# Notes on a nanobody against an ArnR1-like winged helix-turn-helix protein

The surface considered here was built mainly from two stretches of the target, one at its N-terminal end and one along a helix near its C-terminal end. Nonpolar and aromatic side chains made up much of it, with charged residues set among them. The target was an ArnR1-like winged helix-turn-helix domain-containing protein from the TACK group of archaea, and the binder was a nanobody. No binding was measured for these notes: structures and effects alike were computed.

Target sequence: MRPDIIVIARILDALYNEGRMKKTHLQMASRLNYPAFIKYIEWLQEKKLVRLIEDKDGEYLELTQQGRESYERVVTWLKDYLGKL
Starting nanobody, the first template: QVQLVESGGGLVQAGGSLRLSCAASGSTFSDYTVGWYRQAPGKQRDFLAVISNNGNTLYADSVKGRFTISRDNAKNTAYLQMNSLKVEDTAVYYCAAINVDDIGNLYWGQGTQVTVSS

Predicted starting complex, target first:
Amino acid sequence: MRPDIIVIARILDALYNEGRMKKTHLQMASRLNYPAFIKYIEWLQEKKLVRLIEDKDGEYLELTQQGRESYERVVTWLKDYLGKL
Amino acid sequence: QVQLVESGGGLVQAGGSLRLSCAASGSTFSDYTVGWYRQAPGKQRDFLAVISNNGNTLYADSVKGRFTISRDNAKNTAYLQMNSLKVEDTAVYYCAAINVDDIGNLYWGQGTQVTVSS
């Protein structure tokens, strides 16, 4: 899969602003169907930008430190349009 | 690493049109997302439009309906078609590119001047 950077930026922006998010809420923010969403999350995990946290209340996703740094670089480029997505 | 060169700028009357080109070299262009920006004297650099590696586009509200971004991967080139130009569109126009596989590196062209006269 070749990810779309616009979708990647939307996912990173949601996590940056909310901290950790439940999987279903992040999927809604990404505007992806479930199969596509899972592929994006797997790609983000492989790149070490996002990590999965599992507990008794469910699964959560959050940015790693590398994920926060990558978001900050991308946001300089797309900042004004991440909020409108 | 990719090198970007803008062209197609110049002097145009208000209401007119220009097409800017962003020619890429030194890397596989189809892997890159390309954006267009402009900077007027004394102002911050403004985002205009972006076209992703997959062809998805986003536009700034200020140019939506007047500007169109496109790409031709066979020619390693992205374009910005600018219609209904206004004096306030006068600026240096820059293209920028980023590879999703290396989000930390953003590459810029040197810019092309667009001047819109009344």
């Amino acid at each position: 899969m070749r990810p779309d950077i616009i979708v990647i930026a939307r996912i990173l922006d949601a996590l940056y602003n909310e901290g950790r998010m439940k999987k279903t809420h992040l999927q809604m923010a990404s505007r992806l169907n479930y199969p596509a969403f899972i592929k994006y999350i797997e790609w983000l995990q492989e790149k070490k930008l996002v990590r999965l946290i599992e507990d008794k209340d469910g699964e959560y996703l959050e940015l790693t430190q590398q994920g926060r740094e990558s978001y900050e670089r991308v946001v300089t480029w797309l900042k004004d349009y991440l909020g409108k997505l | 690493q990719v090198q970007l060169v803008e062209s197609g700028g110049g002097l145009v009357q208000a209401g007119g049109s220009l097409r800017l080109s962003c020619a890429a070299s030194g890397s596989t262009f189809s892997d890159y997302t390309v954006g267009w920006y402009r900077q007027a004297p004394g102002k911050q650099r403004d985002f205009l439009a972006v076209i992703s590696n997959n062809g998805n586009t986003l536009y700034a509200d200020s140019v939506k309906g007047r500007f169109t971004i496109s790409r031709d991967n066979a020619k390693n080139t992205a374009y910005l078609q600018m219609n209904s130009l206004k004096v306030e569109d006068t600026a240096v126009y820059y293209c920028a590119a980023i590879n999703v596989d290396d989000i930390g590196n953003l590459y810029w062209g040197q810019g092309t001047q667009v001047t819109v006269s009344s």

Residues were numbered sequentially along each chain shown. In the starting model, the binder's Thr33, Val50, Ile98 and Leu106 packed on the target's Trp77, and Thr33 and Ile98 also reached the target's Ile5. Binder Leu58 covered target Ile6 and Leu85. Around this nonpolar center lay polar contacts: binder Asp31 and Asp101 formed salt bridges with target Arg2, binder Ser52 and Asn56 hydrogen-bonded to target Asp4, and binder Asp61 paired with target Lys84. Each mutant below was compared with the template, meaning the best design so far.

1. The first mutant carried S30V, a substitution in CDR1 that exchanged a small polar side chain for a nonpolar one. It was predicted to leave the stability of the complex about unchanged, and the template stayed as it was. Neither the binder's Ser30 nor its replacement, Val30, held a steady contact with the target. With nothing gained or lost at this position, a near-neutral result was unsurprising.

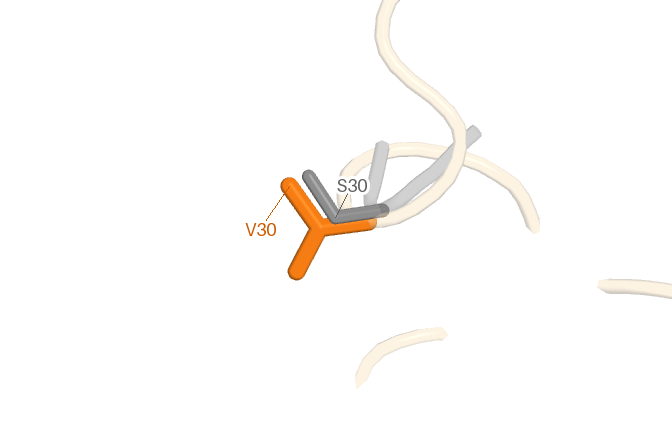
Close-up of S30V, with the old side chain in gray and the new one in orange; target residues would be blue, but none was close enough to be drawn. Dashes in these pictures mark polar contacts in a single prediction; a bond that most other predictions lack is treated as absent in the text.

2. The next mutant carried I98V, which shortened a nonpolar side chain in CDR3. The complex was predicted to be about as stable as before, so the template was kept. Binder Val98 still packed on target Ile5 and Trp77, as Ile98 had. Elsewhere, binder Tyr37 lost a hydrogen bond to Trp77, while binder Ile103 gained packing on Ile5. The small loss of bulk was probably tolerated because the nonpolar contact survived.

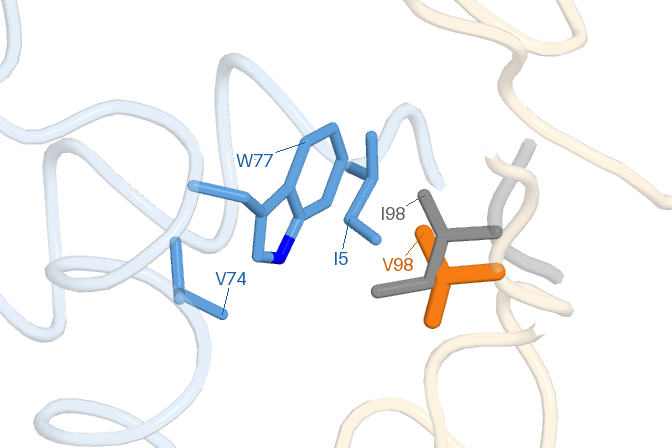
Close-up of I98V with target residues Ile5, Val74 and Trp77.

3. Three substitutions were then combined: Y59L at the end of CDR2, and I98Y and L106I in CDR3. Together they were predicted to destabilize the complex, and the template did not change. The replaced side chains largely kept their own partners: binder Tyr98 packed on target Ile5 and Trp77, Ile106 stayed on Trp77, and Leu59 touched Tyr81 only lightly, as Tyr59 had. The losses fell on neighbors, since binder Thr33 and Val50 no longer packed on Trp77. The larger tyrosine may have disturbed them, but the three substitutions were not separated.

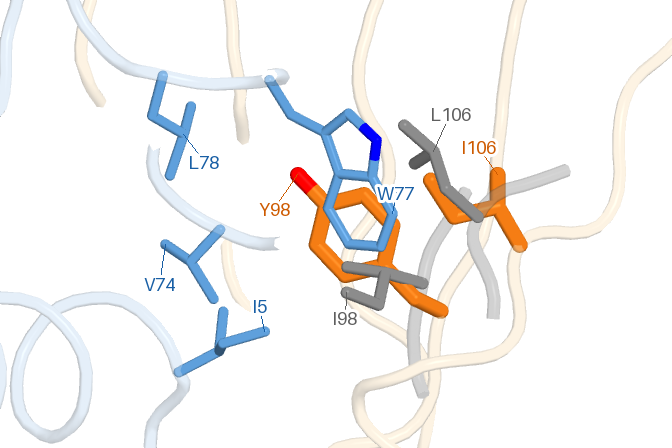
Close-up of I98Y and L106I with target residues Ile5, Val74, Trp77 and Leu78.

4. S52N placed a larger polar side chain in CDR2. This mutant was predicted to destabilize the complex, so the template was retained. Binder Ser52 had hydrogen-bonded to target Asp4 and packed on target Ile6; Asn52 kept the first contact and lost the second. Binder Asn53 also lost its hydrogen bond to the backbone of Pro3. The bulkier amide probably suited the space beside Ile6 less well than the small serine did.

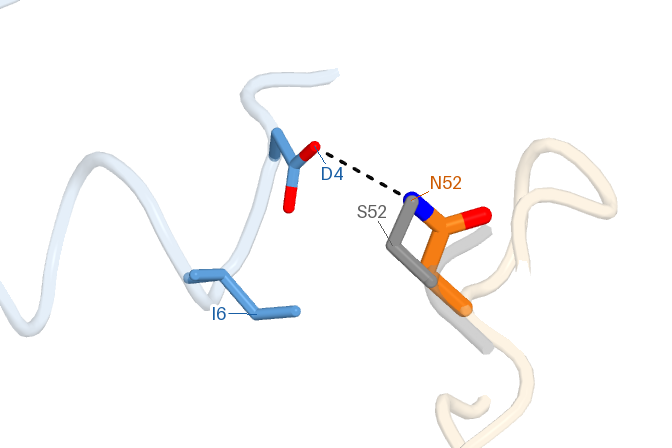
Close-up of S52N with target residues Asp4 and Ile6.

5. The following mutant joined N54G and L58V in CDR2 with D101G in CDR3. The trio was predicted to destabilize the complex, leaving the template in place. Binder Asp101 had formed a salt bridge with target Arg2, whereas Gly101 only brushed Trp43 and Lys47. Binder Val58 gave up Ile6 but kept Leu85 and packed on Tyr81 and Lys84. Residue 54 made slight contact both before and after. Loss of the negative charge facing Arg2 probably contributed, although no single substitution could be blamed.

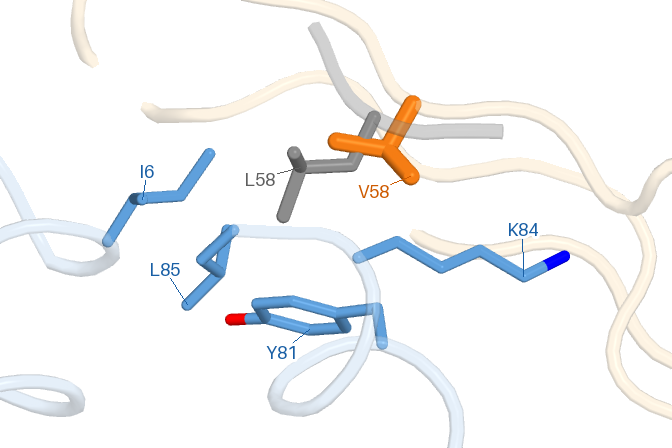
Close-up of L58V with target residues Ile6, Tyr81, Lys84 and Leu85.

6. T33F in CDR1 was combined with S52T and N53H in CDR2. A strong destabilization of the complex was predicted, and the template went forward unaltered. In the template, binder Thr33 packed on target Ile5 and Trp77, Ser52 contacted Asp4 and Ile6, and Asn53 met Arg2 and the backbone of Pro3. The mutant's model was too uncertain for its new contacts to be read. All three replacements were larger, so crowding was a reasonable suspicion, but the contacts could not confirm it.

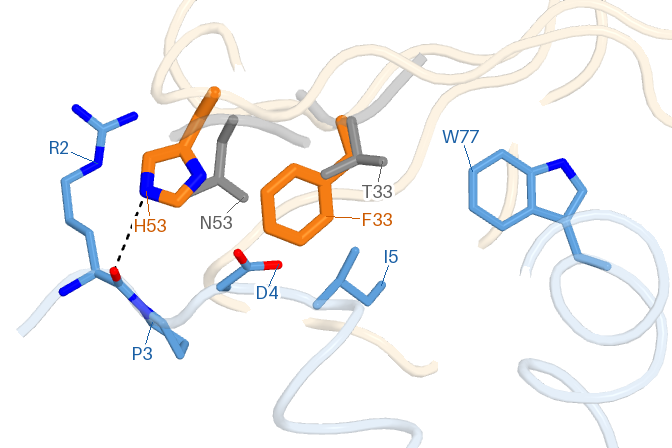
Close-up of T33F and N53H with target residues Arg2, Pro3, Asp4, Ile5 and Trp77.

7. S30V returned, now alongside T33G in CDR1 and G104F in CDR3. The combination was predicted to stabilize the complex strongly, and all three substitutions entered the template. Binder Gly33 made only light contact with target Ile5 and Trp77, less than Thr33 had made. Binder Gly104 had merely grazed Arg73; Phe104 packed on Gln66, Glu69 and Ser70, and its backbone hydrogen-bonded to Arg73. The large aromatic side chain probably added useful contact area. S30V had made little difference alone, but T33G and G104F were not tested apart.

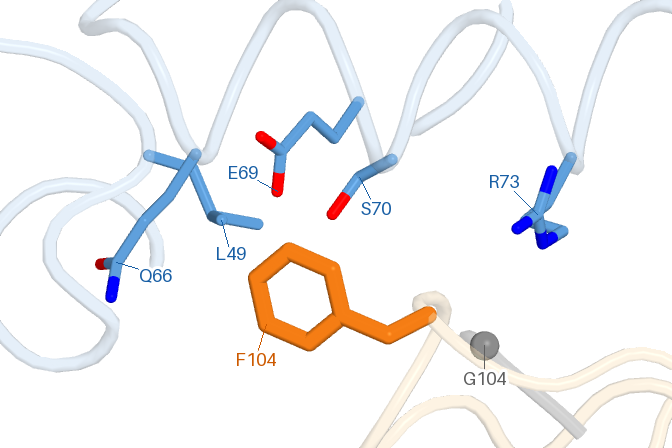
Close-up of G104F with target residues Leu49, Gln66, Glu69, Ser70 and Arg73.

8. D102H replaced an acidic side chain in CDR3 with an aromatic one. It was predicted to stabilize the complex further, and His102 joined the template. Binder Asp102 had no steady partner, whereas His102 packed on target Lys47 and made backbone hydrogen bonds to Gln66 and Ser70. Phe104 now packed on Ile5 as well, though binder Val100 lost Pro3. The larger ring may have helped by offering surface to Lys47.

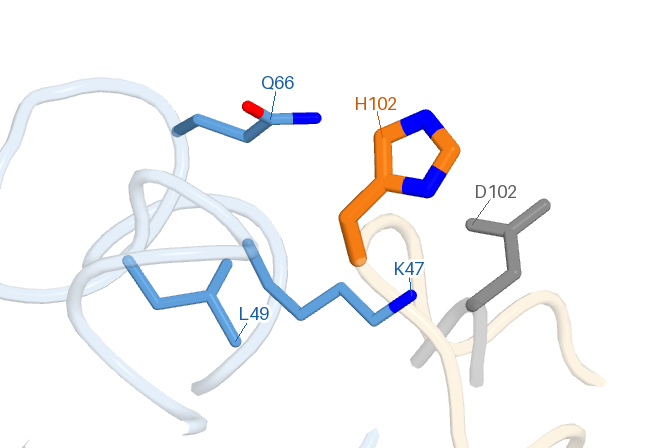
Close-up of D102H, with the old binder laid onto the new pose and target residues Lys47, Leu49 and Gln66 drawn.

9. Two CDR1 substitutions, G33V and V34M, were paired with Y59M in CDR2. This mutant was predicted to destabilize the complex strongly; the template remained the same. Binder Val33 actually packed on target Ile5 and Trp77, which Gly33 had only touched, and Met34 stayed lightly against Trp77. Met59, however, lacked the backbone hydrogen bond that Tyr59 had made to Tyr81. Binder Leu58 also left Ile6, and His102 left Lys47. Extra bulk at position 33 may have shifted the loops, but the effects were not separated.

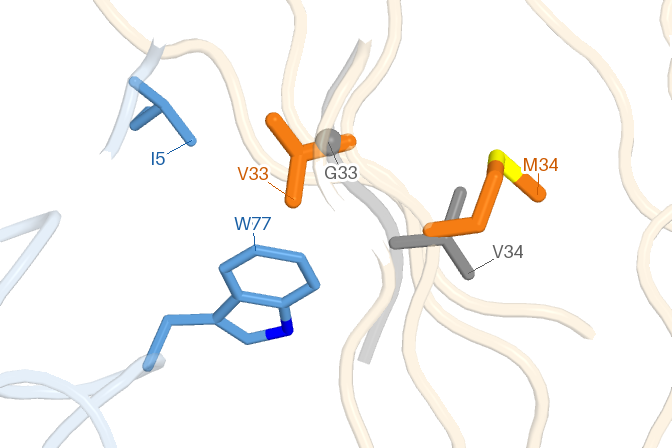
Close-up of G33V and V34M with target residues Ile5 and Trp77.

10. F104V exchanged the aromatic side chain in CDR3 for a smaller nonpolar one. Little change in the stability of the complex was predicted, so the template kept Phe104. That phenylalanine had packed on target Ile5, Ile8, Trp43, Leu49, Ser70 and Val74. Val104 packed on Glu69 and Ser70, with a backbone hydrogen bond to Arg73, and His102 lost its listed contacts. The contacts did not explain why so much lost packing cost so little.

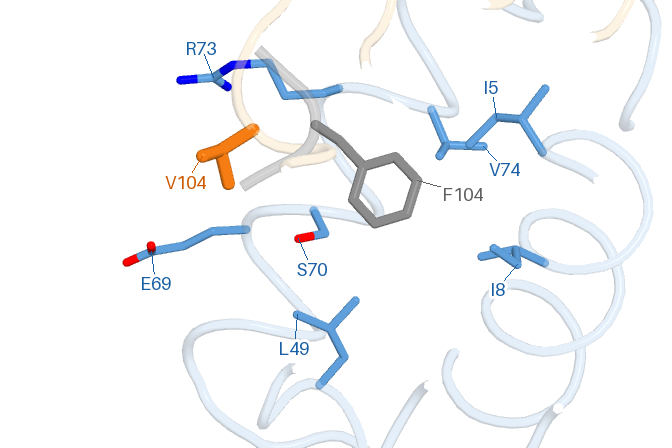
Close-up of F104V with target residues Ile5, Ile8, Leu49, Glu69, Ser70, Arg73 and Val74.

11. S52D introduced a negative charge into CDR2. The prediction was a strong destabilization of the complex, and Ser52 stayed in the template. Ser52 had hydrogen-bonded to target Asp4; Asp52 kept the packing on Ile6 but set a like charge close to Asp4. Binder Asn54 also lost its hydrogen bond to the backbone of Arg2, and Leu58 lost Ile6. Repulsion between the two acids was the likeliest reason.

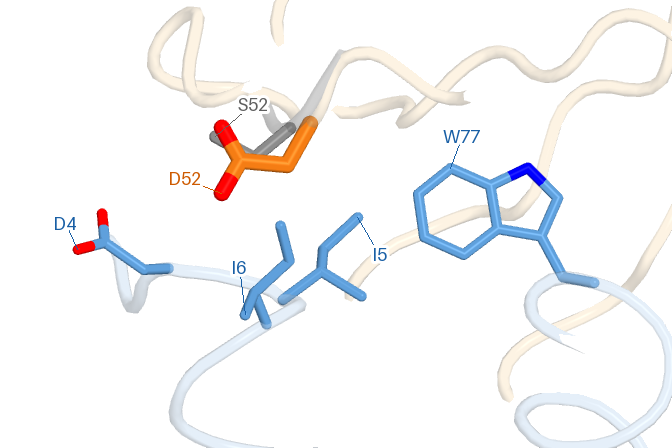
Close-up of S52D with target residues Asp4, Ile5, Ile6 and Trp77.

12. N56I traded a polar CDR2 side chain for a nonpolar one. The complex was predicted to be about equally stable, and the template retained Asn56. The asparagine's hydrogen bond to target Asp4 disappeared, while binder Ile56 packed on Asp4 and Ile6. New nonpolar contact probably made up for the lost polar one.

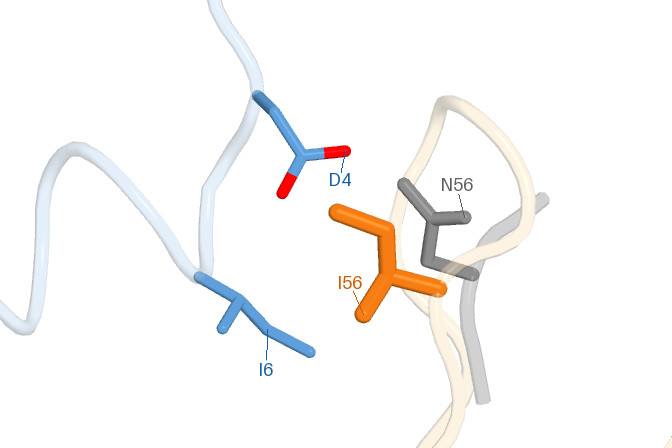
Close-up of N56I with target residues Asp4 and Ile6.

13. G33K put a long, positively charged side chain into CDR1. Alone, it was predicted to destabilize the complex strongly, so the template held on to Gly33. That glycine sat lightly against target Ile5 and Trp77. No reliable arrangement emerged for Lys33, so its contacts remained unknown. A large charged group was probably a poor match for this nonpolar spot.

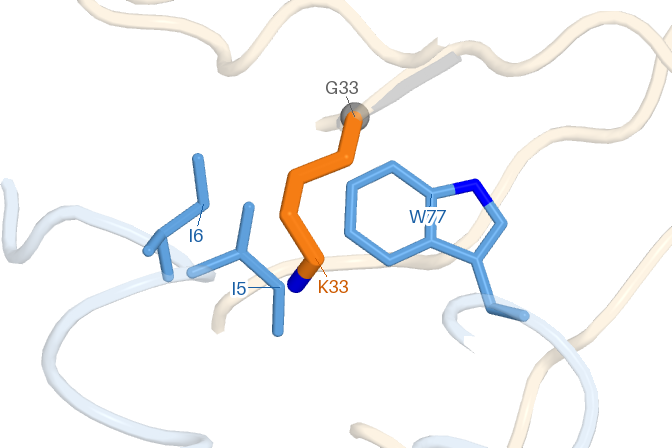
Close-up of G33K, with the variant laid onto the earlier design's pose and target residues Ile5, Ile6 and Trp77 drawn.

14. V30W in CDR1 was joined by I98F and N105W in CDR3. Together, these aromatic substitutions were predicted to destabilize the complex strongly, and none entered the template. Binder Trp30 kept packing on target Arg2 and added a backbone hydrogen bond to it. Phe98 packed on Ile5 but lost Val74 and Trp77, and Trp105 had no steady partner. Binder Val50 also lost Trp77, even as Asp101 gained a salt bridge with Lys47. The added bulk may have displaced neighbors, though its sources could not be told apart.

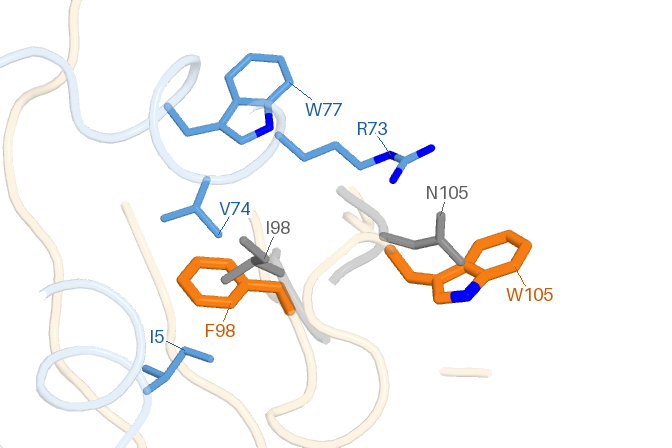
Close-up of I98F and N105W with target residues Ile5, Arg73, Val74 and Trp77.

15. N105P replaced a polar CDR3 residue with proline. It was predicted to stabilize the complex, and Pro105 became part of the template. Both Asn105 and Pro105 only skimmed target Arg73, so direct contact did not explain the gain. Elsewhere, binder Asp101 formed a salt bridge with Lys47, and the backbone of Val30 hydrogen-bonded to Arg2. His102 lost its packing on Lys47 and its bond to Gln66. The new charge pairing may have helped, but it had also appeared in the preceding, unfavorable mutant.

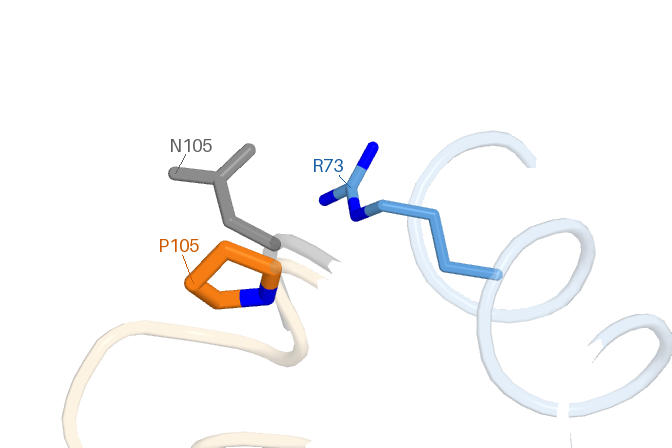
Close-up of N105P with target residue Arg73.

16. G33D in CDR1, L58Y in CDR2 and L106V in CDR3 were made together. This mutant was predicted to destabilize the complex strongly, and the template was unchanged. Binder Gly33 had lain lightly by target Ile5 and Trp77, Leu58 had packed on Ile6 and Tyr81, and Leu106 on Thr76 and Trp77. The mutant's contacts could not be read with confidence. An acid beside nonpolar Ile5 and Trp77 was probably unfavorable, but the share of each substitution stayed unknown.

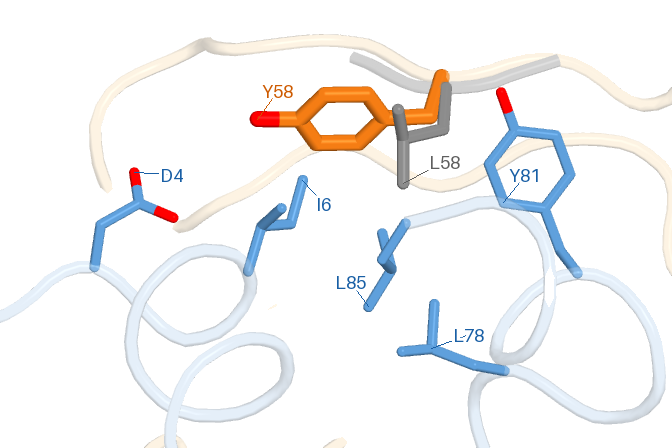
Close-up of L58Y, with the variant laid onto the earlier design's pose and target residues Asp4, Ile6, Leu78, Tyr81 and Leu85 drawn.

The overall best design was therefore the template containing S30V, T33G, D102H, G104F and N105P. Its complex was predicted to be far more stable than that of the starting nanobody.

Final nanobody: QVQLVESGGGLVQAGGSLRLSCAASGSTFVDYGVGWYRQAPGKQRDFLAVISNNGNTLYADSVKGRFTISRDNAKNTAYLQMNSLKVEDTAVYYCAAINVDHIFPLYWGQGTQVTVSS

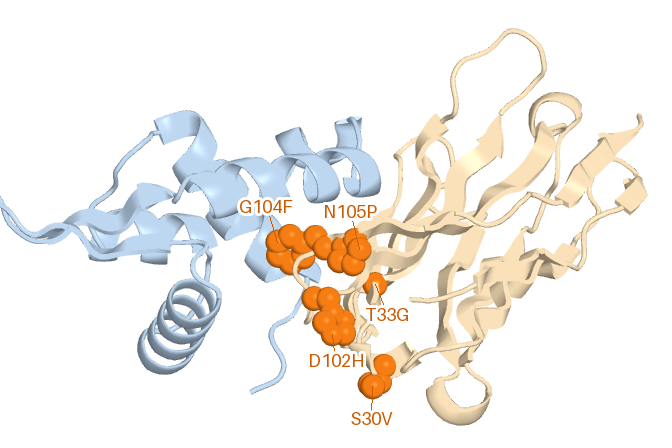
The whole final complex, with the target in pale blue, the binder in pale orange and the side chains that differ from the start as orange spheres.

What did this target want from a binder? The predictions favored a nonpolar center, with binder Val50, Ile98 and Leu106 against target Trp77 and Leu58 against target Ile6 and Tyr81. Valine was tolerated at 98, while tyrosine and phenylalanine there appeared only in unfavorable combinations. Changes at 58 and 106 also fared badly, but always in company. Phe104 covered a broad nonpolar patch, yet valine performed about as well, so an aromatic ring was not shown to be essential.

Position 33 favored glycine. Lysine failed there by itself, and phenylalanine, valine and aspartate failed in combinations, so bulk and charge were best avoided. Position 52 favored small, uncharged serine beside target Asp4; asparagine was worse, and aspartate much worse. Position 56 accepted either a polar or a nonpolar side chain.

At the charged edges, the final model paired binder Asp31 with target Arg2, Asp101 with Lys47 and Asp61 with Lys84. Keeping these acids was sensible, although only position 101 was varied, and then in company. His102 and Pro105 were each favored when introduced singly, but their contacts left the reasons open.